Mutations in an antibody Fv against a gammaproteobacterial cytoplasmic protein

Target, cytoplasmic protein from Gammaproteobacteria: MSKLSCRCGYVMVPRTMEEDFLYEIVPQKIIIKILNDWNEKGIKFTSDDFFDYYNKFRRDVYKCPSCGRFIIEDEPGGNKFSSYINEL

Starting Fv, with heavy (HC) and light (LC) chains each numbered sequentially: VH: QVQLQQSGSELVRPGASVKLSCKASGYTIRLYETHWVKQRPGQGLEWIGTIIPYKGYIYYDEKFKNKATLTVDTSSSTAFMQLSSLTSEDSAVYFCTRGLGIYDDIGFFQYWGQGTLVTVSA VL: QAVVTQESALTTSPGETVTLTCRSSTGADLIGYYVNWVQEKPDHFFTGLIGDASNRYPGVPARFSGSLIGHKAALTITGAQTEDESVYFCALEHLNIAVFGGGTKLTVL

Predicted complex (target, then binder):
Amino acid sequence: MSKLSCRCGYVMVPRTMEEDFLYEIVPQKIIIKILNDWNEKGIKFTSDDFFDYYNKFRRDVYKCPSCGRFIIEDEPGGNKFSSYINEL
Amino acid sequence: QVQLQQSGSELVRPGASVKLSCKASGYTIRLYETHWVKQRPGQGLEWIGTIIPYKGYIYYDEKFKNKATLTVDTSSSTAFMQLSSLTSEDSAVYFCTRGLGIYDDIGFFQYWGQGTLVTVSA
Amino acid sequence: QAVVTQESALTTSPGETVTLTCRSSTGADLIGYYVNWVQEKPDHFFTGLIGDASNRYPGVPARFSGSLIGHKAALTITGAQTEDESVYFCALEHLNIAVFGGGTKLTVL
Repeated sequence: MSKLSCRCGYVMVPRTMEEDFLYEIVPQKIIIKILNDWNEKGIKFTSDDFFDYYNKFRRDVYKCPSCGRFIIEDEPGGNKFSSYINEL
Repeated sequence: QVQLQQSGSELVRPGASVKLSCKASGYTIRLYETHWVKQRPGQGLEWIGTIIPYKGYIYYDEKFKNKATLTVDTSSSTAFMQLSSLTSEDSAVYFCTRGLGIYDDIGFFQYWGQGTLVTVSA
Repeated sequence: QAVVTQESALTTSPGETVTLTCRSSTGADLIGYYVNWVQEKPDHFFTGLIGDASNRYPGVPARFSGSLIGHKAALTITGAQTEDESVYFCALEHLNIAVFGGGTKLTVL
């Protein structure tokens, strides 16, 4: 995970990939595909099978702890991000 | 004892392909980025690209995305780089180096392989 | 992608303090980048020294320190030793893309 500067000036610095500001978005249909494959394979379903589905479709998200913006990867692995803020 | 052991030198003809290997020991290769770097004689370092097994992502410098192909075999703890359509400009020493890990965000380029010399000779 | 420049060569003496720099070519701020320092010893022996601008790796002598201010990263050797004669590269990482500086050849006489 790279450092990411928020529009508010806060710099998010990943250290362990378990930081509270790190999230991922995965299309629900992909979760359902994973569950169906798991149900079919049973104990033969592996972590490699999970990641073969998951990694192709997840998008990385940074939630700025300073201003609350969600900074969301435009496409899986695309290295371009868009910022979203609550409309009030 | 983190080690990156690279394959031996290669003498190849123009237009051929070569596949270089980088065997990791002392850590779980799936949990870390593996980067590849080119050094021509008397010149600095050129970053080629990285493979990130735990994310399933591969990134290339623009100059190399039609030259290099990166893969990893996690069961053998070995990273690979294939160079295609070789020319004399591909003659260099190629290094693998470990990037960031899931739990190691400051170890970027801490450990390096010994390098593999590739010589492209007509 | 950011481009960085380093001094091509520096000369120092044993016991002296020397500072190597890694500057953004465009003047852009480097605070949003991972900035690392790597040492090349003879026969293509590479090892990392400093991660994320200032974090010295285990086993790296305490005389090595790193800093980052704005568009400039610096590697300082406090009390240089003859074995510090090497080539030093800075490396930047942003959005999974990396780039190296041109390297600084340090001579210790």

All structures and outcomes here are computed, not measured, and real binding may differ.

1. When LC N96→Q is modeled, the complex is essentially unaffected, and the parent is retained. This CDR-L3 residue keeps its backbone hydrogen bond to target S2, while the longer amide bonds to S2 instead of target N79. One polar contact apparently substitutes for another.

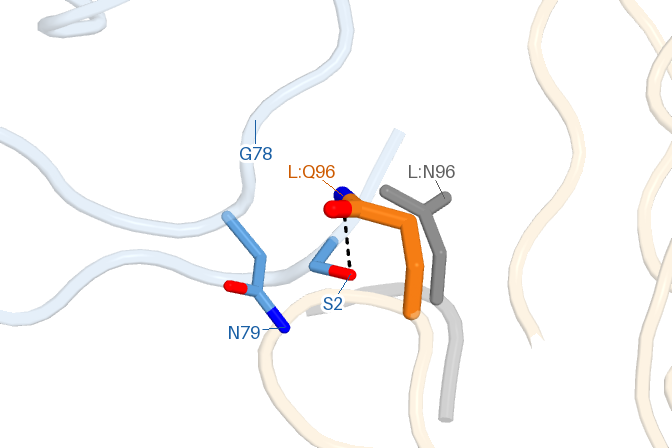
LC N96→Q with target S2, G78 and N79; in close-ups the old side chain is gray, the new one orange and the target blue. Throughout, dashed lines are the polar contacts of just the one model drawn; the discussion ignores those that don't recur across predictions.

2. In a word, the prediction for HC K55→H is worse. In CDR-H2, lysine forms a salt bridge with target D60, packs against target M1 and R58, and bonds through its backbone to target N55 and R58. The mutant cannot be placed reliably. Histidine, shorter and mostly uncharged, probably cannot replace the salt bridge, and lysine stays.

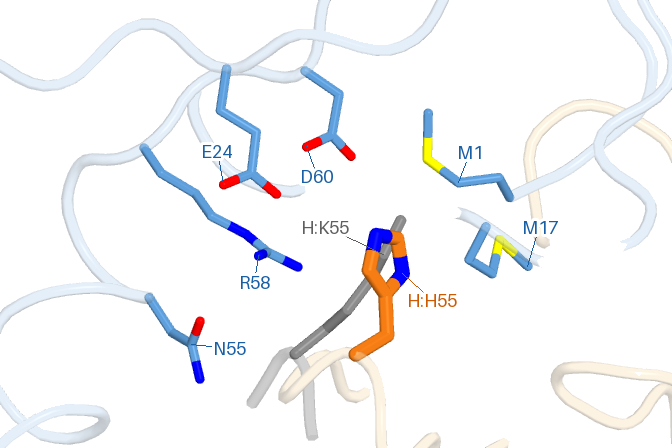
HC K55→H with target M1, M17, E24, N55, R58 and D60.

3. For HC L100→I, the computed verdict is inconsequential. Isoleucine turns a marginal CDR-H3 contact with target M1 into packing, but LC Y34 loses its hydrogen bond to the backbone of target P14. The two effects may cancel, and the parent is unchanged.

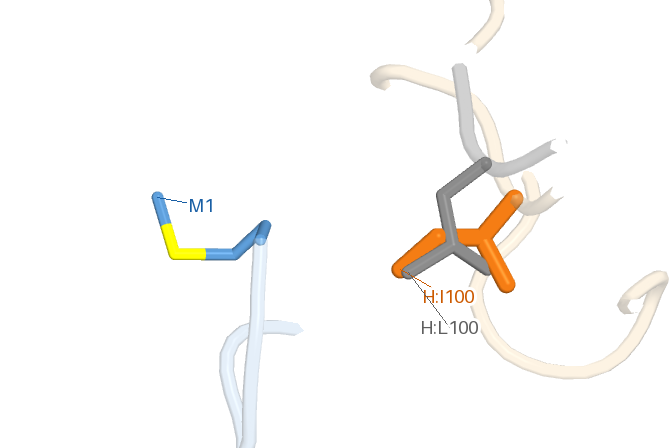
HC L100→I with target M1.

4. If HC Y59→D is made, predicted binding stays put, as does the parent. The CDR-H2 tyrosine lies against target G77 and N79 and bonds to the G77 backbone, whereas aspartate only grazes N79. Several other contacts lapse, but HC K55 and I102 gain contacts with target M17, perhaps compensating.

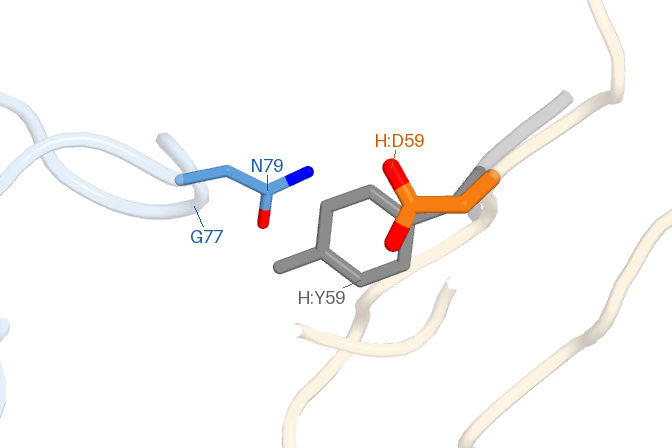
HC Y59→D with target G77 and N79.

5. The LC Y33→L mutant brings no predicted gain or loss and is set aside. This CDR-L1 residue bonds to target K3 through its backbone, which leucine does equally, so the ring seems dispensable. Elsewhere, HC E33 gains a hydrogen bond to the target, while LC Y34 and N96 each lose one.

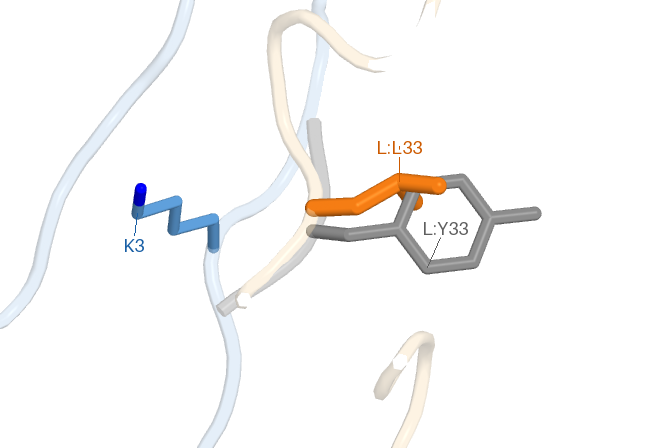
LC Y33→L with target K3.

6. With HC G56→L in place, the Fv is expected to bind less well. Leucine packs against helical target N55, which glycine scarcely reaches, but HC Y59 loses its bond to target G77. The added bulk, or the loss of glycine's flexibility, may disturb CDR-H2. Glycine is retained.

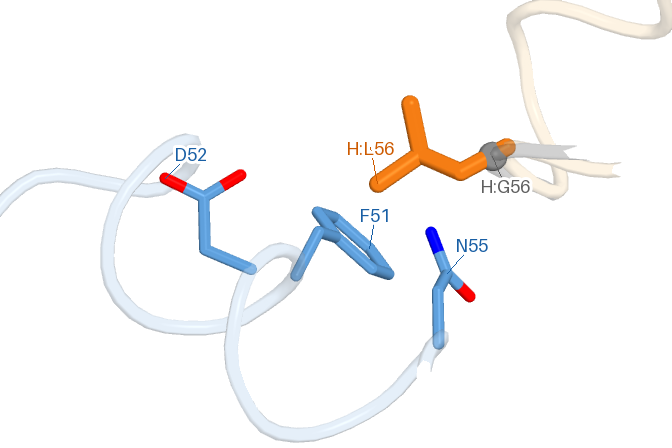
HC G56→L with target F51, D52 and N55.

7. When HC K55→Y is modeled, the complex is strongly destabilized, and the mutation is rejected. As with histidine, no dependable binding arrangement emerges. Both rings replace a flexible cation, suggesting that reaching target D60 matters more than relieving repulsion from nearby target R58.

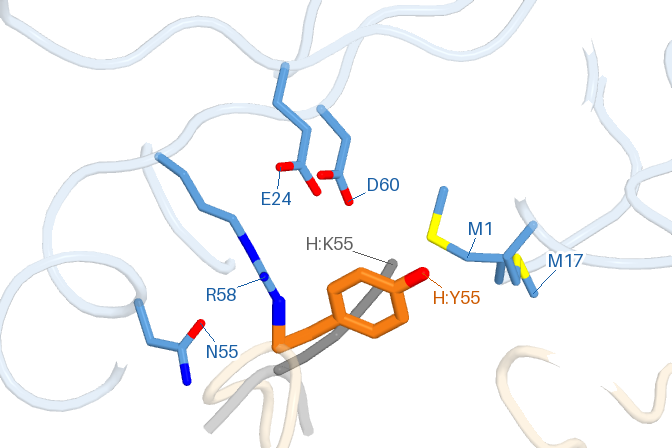
HC K55→Y with target M1, M17, E24, N55, R58 and D60.

8. The one-word forecast for HC Y57→F is worse, so tyrosine stays. Phenylalanine preserves CDR-H2 packing on target P76 and G77 but lacks the hydroxyl that bonds to the G77 backbone. HC Y59 also loses its G77 bond, while LC H94 gains one to target K3. Packing alone appears insufficient here.

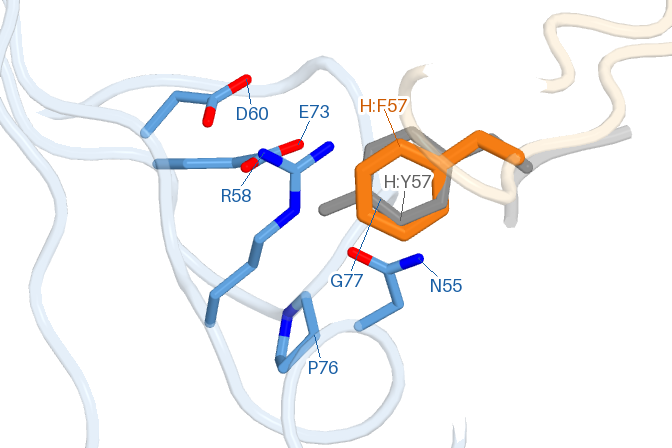
HC Y57→F with target N55, R58, D60, E73, P76 and G77.

9. HC Y59→K is judged inconsequential in the model and is not adopted. Lysine still packs on target G77 but bonds to N79 instead. HC Y57 gains contacts with target R58, D60 and E73, while CDR-L3 loses bonds to target S2 and N79. Position 59 thus seems to tolerate either charge.

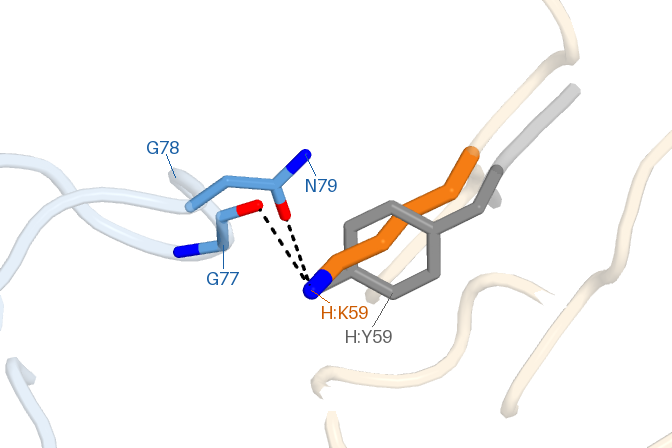
HC Y59→K with target G77, G78 and N79.

10. Making LC I31→L leaves predicted binding level and the parent in place. Both isomers only brush target K3 and V11 from CDR-L1, so moving the branch point probably has little to act on.

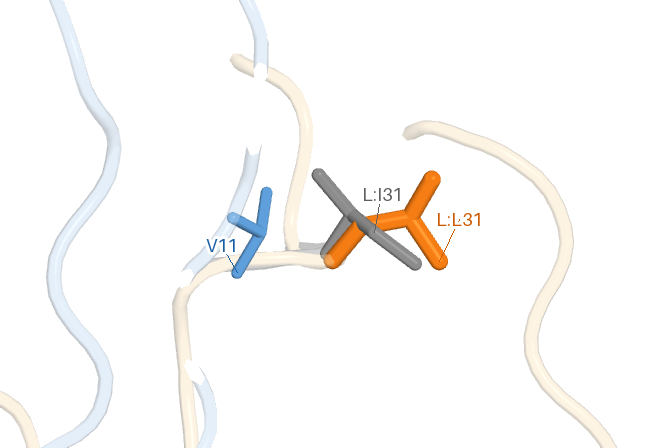
LC I31→L with target V11.

11. The HC L31→F mutant is predicted to be neither better nor worse. Neither side chain at this CDR-H1 position makes lasting contact with the target, which likely explains the indifference. Leucine remains.

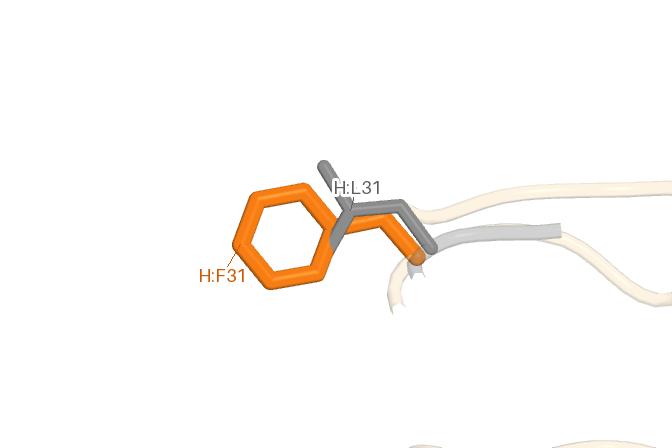
HC L31→F, with no target residue near enough to draw.

12. With HC Y103→K, the Fv is predicted to bind better, and this mutant becomes the parent. The CDR-H3 tyrosine packs and hydrogen-bonds with target E18, whereas lysine only skims target R15 and T16, and HC D105 loses its R15 salt bridge. The benefit may be indirect: HC E33 now bonds to the target M1 backbone, HC Y57 bonds to target E73, and LC Y34 packs on target V13.

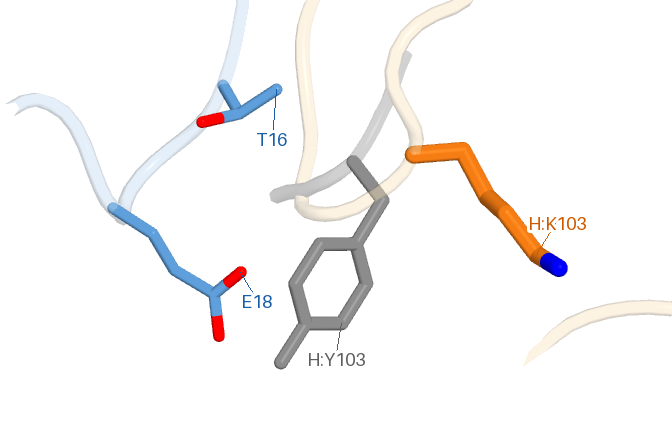
HC Y103→K with target T16 and E18.

13. When LC G32→L is modeled, the complex is stabilized, and the mutation is carried forward. Glycine in CDR-L1 hardly contacts target K3, S5 and V11, whereas leucine packs against V11 on a strand. Covering this hydrophobic side chain plausibly outweighs the contacts that LC E93 and N96 lose with target S2.

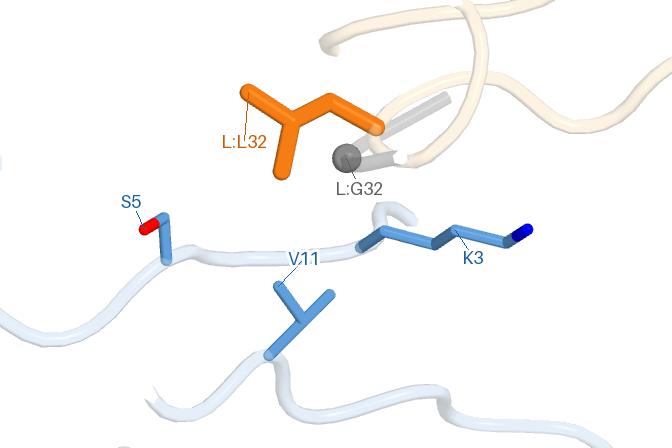
LC G32→L with target K3, S5 and V11.

14. In a word, HC L100→S is predicted to be better, and it joins the parent. Serine packs on target M1, as leucine does in this background. HC K103 gains a salt bridge with target E18 and a backbone-to-backbone bond with T16, and HC D105 regains target R15, although LC Y34 stops packing on target P14. A smaller residue may let CDR-H3 settle in a way the similarly sized isoleucine did not, though that was tested in an earlier parent.

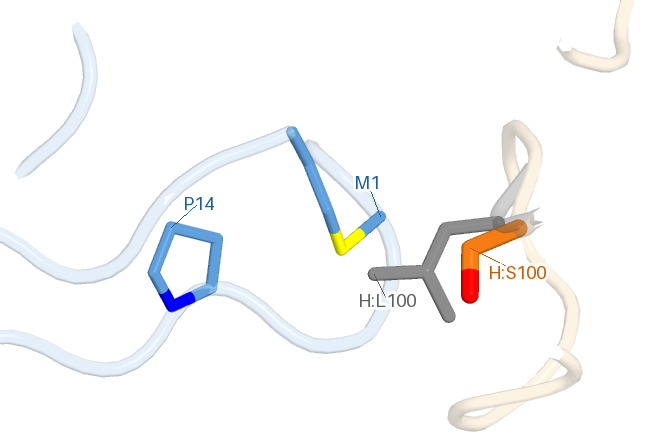
HC L100→S with target M1 and P14.

15. The computed verdict on LC I97→R is inconsequential, and the parent stands. Isoleucine has no persistent target contact, and arginine just reaches target N79, against which LC L95 now packs. This CDR-L3 position seems too peripheral for the charge to help.

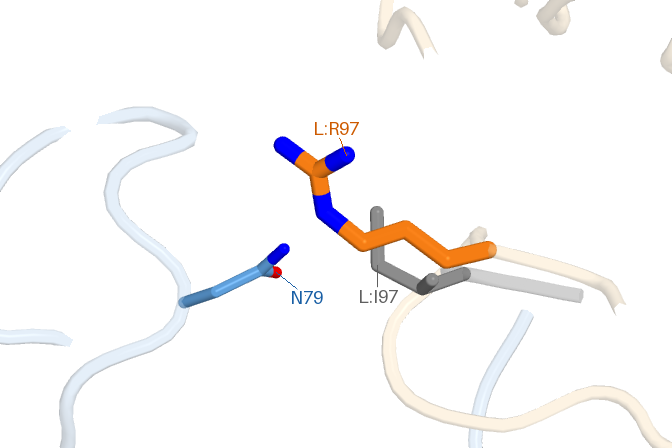
LC I97→R with target N79.

16. If HC Y57→R is made, predicted binding goes down, and tyrosine is kept. Arginine preserves the P76 and G77 packing and the R58 backbone bond, and turns the E73 hydrogen bond into a salt bridge. However, it brings positive charge near target R58, HC Y59 leaves G77, and HC R30 leaves target F51. Like phenylalanine, it forfeits tyrosine's bond to the G77 backbone, a possible common cause.

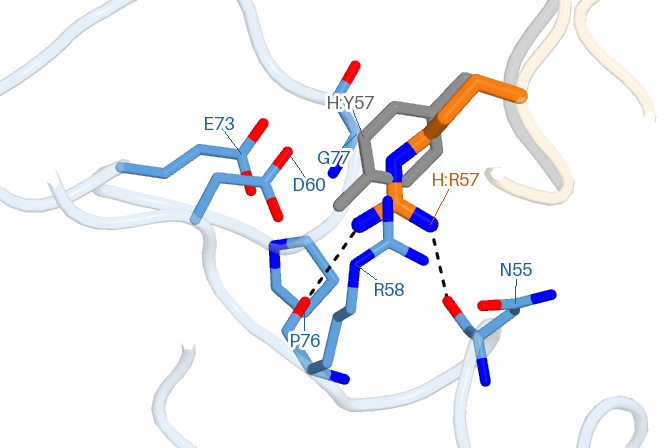
HC Y57→R with target N55, R58, D60, E73, P76 and G77.

The best design, HC Y103→K + LC G32→L + HC L100→S, is predicted to bind far better than the starting Fv, with a confidently modeled interface.

Final sequence: VH: QVQLQQSGSELVRPGASVKLSCKASGYTIRLYETHWVKQRPGQGLEWIGTIIPYKGYIYYDEKFKNKATLTVDTSSSTAFMQLSSLTSEDSAVYFCTRGSGIKDDIGFFQYWGQGTLVTVSA VL: QAVVTQESALTTSPGETVTLTCRSSTGADLILYYVNWVQEKPDHFFTGLIGDASNRYPGVPARFSGSLIGHKAALTITGAQTEDESVYFCALEHLNIAVFGGGTKLTVL

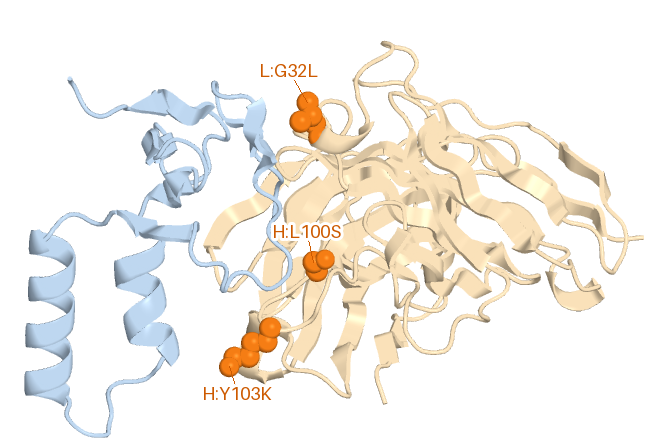
The whole final complex, with the target pale blue, the Fv pale orange and side chains differing from the start as orange spheres.

Against this target, the predictions favor a CDR-H2 with a long cation at HC 55 for target D60, glycine at HC 56, and tyrosine at HC 57 to pack and hydrogen-bond along target P76 and G77. They also favor a hydrophobic side chain at LC 32 over target V11, and small serine at HC 100 together with lysine at HC 103, which then pairs with target E18.

Further modeled contacts, untested by mutation, include salt bridges from HC R30 to target D48, HC D105 to target R15, and LC D52 to target K3 and R15. LC Y34 covers the target's N-terminus, and HC Y54 and I102 pack on target M17. HC 31 and 59 and LC 31, 33, 96 and 97 tolerate the substitutions tried without gain. The predictions disfavor rings at HC 55, bulk at HC 56, and replacing HC Y57, even in exchange for a salt bridge.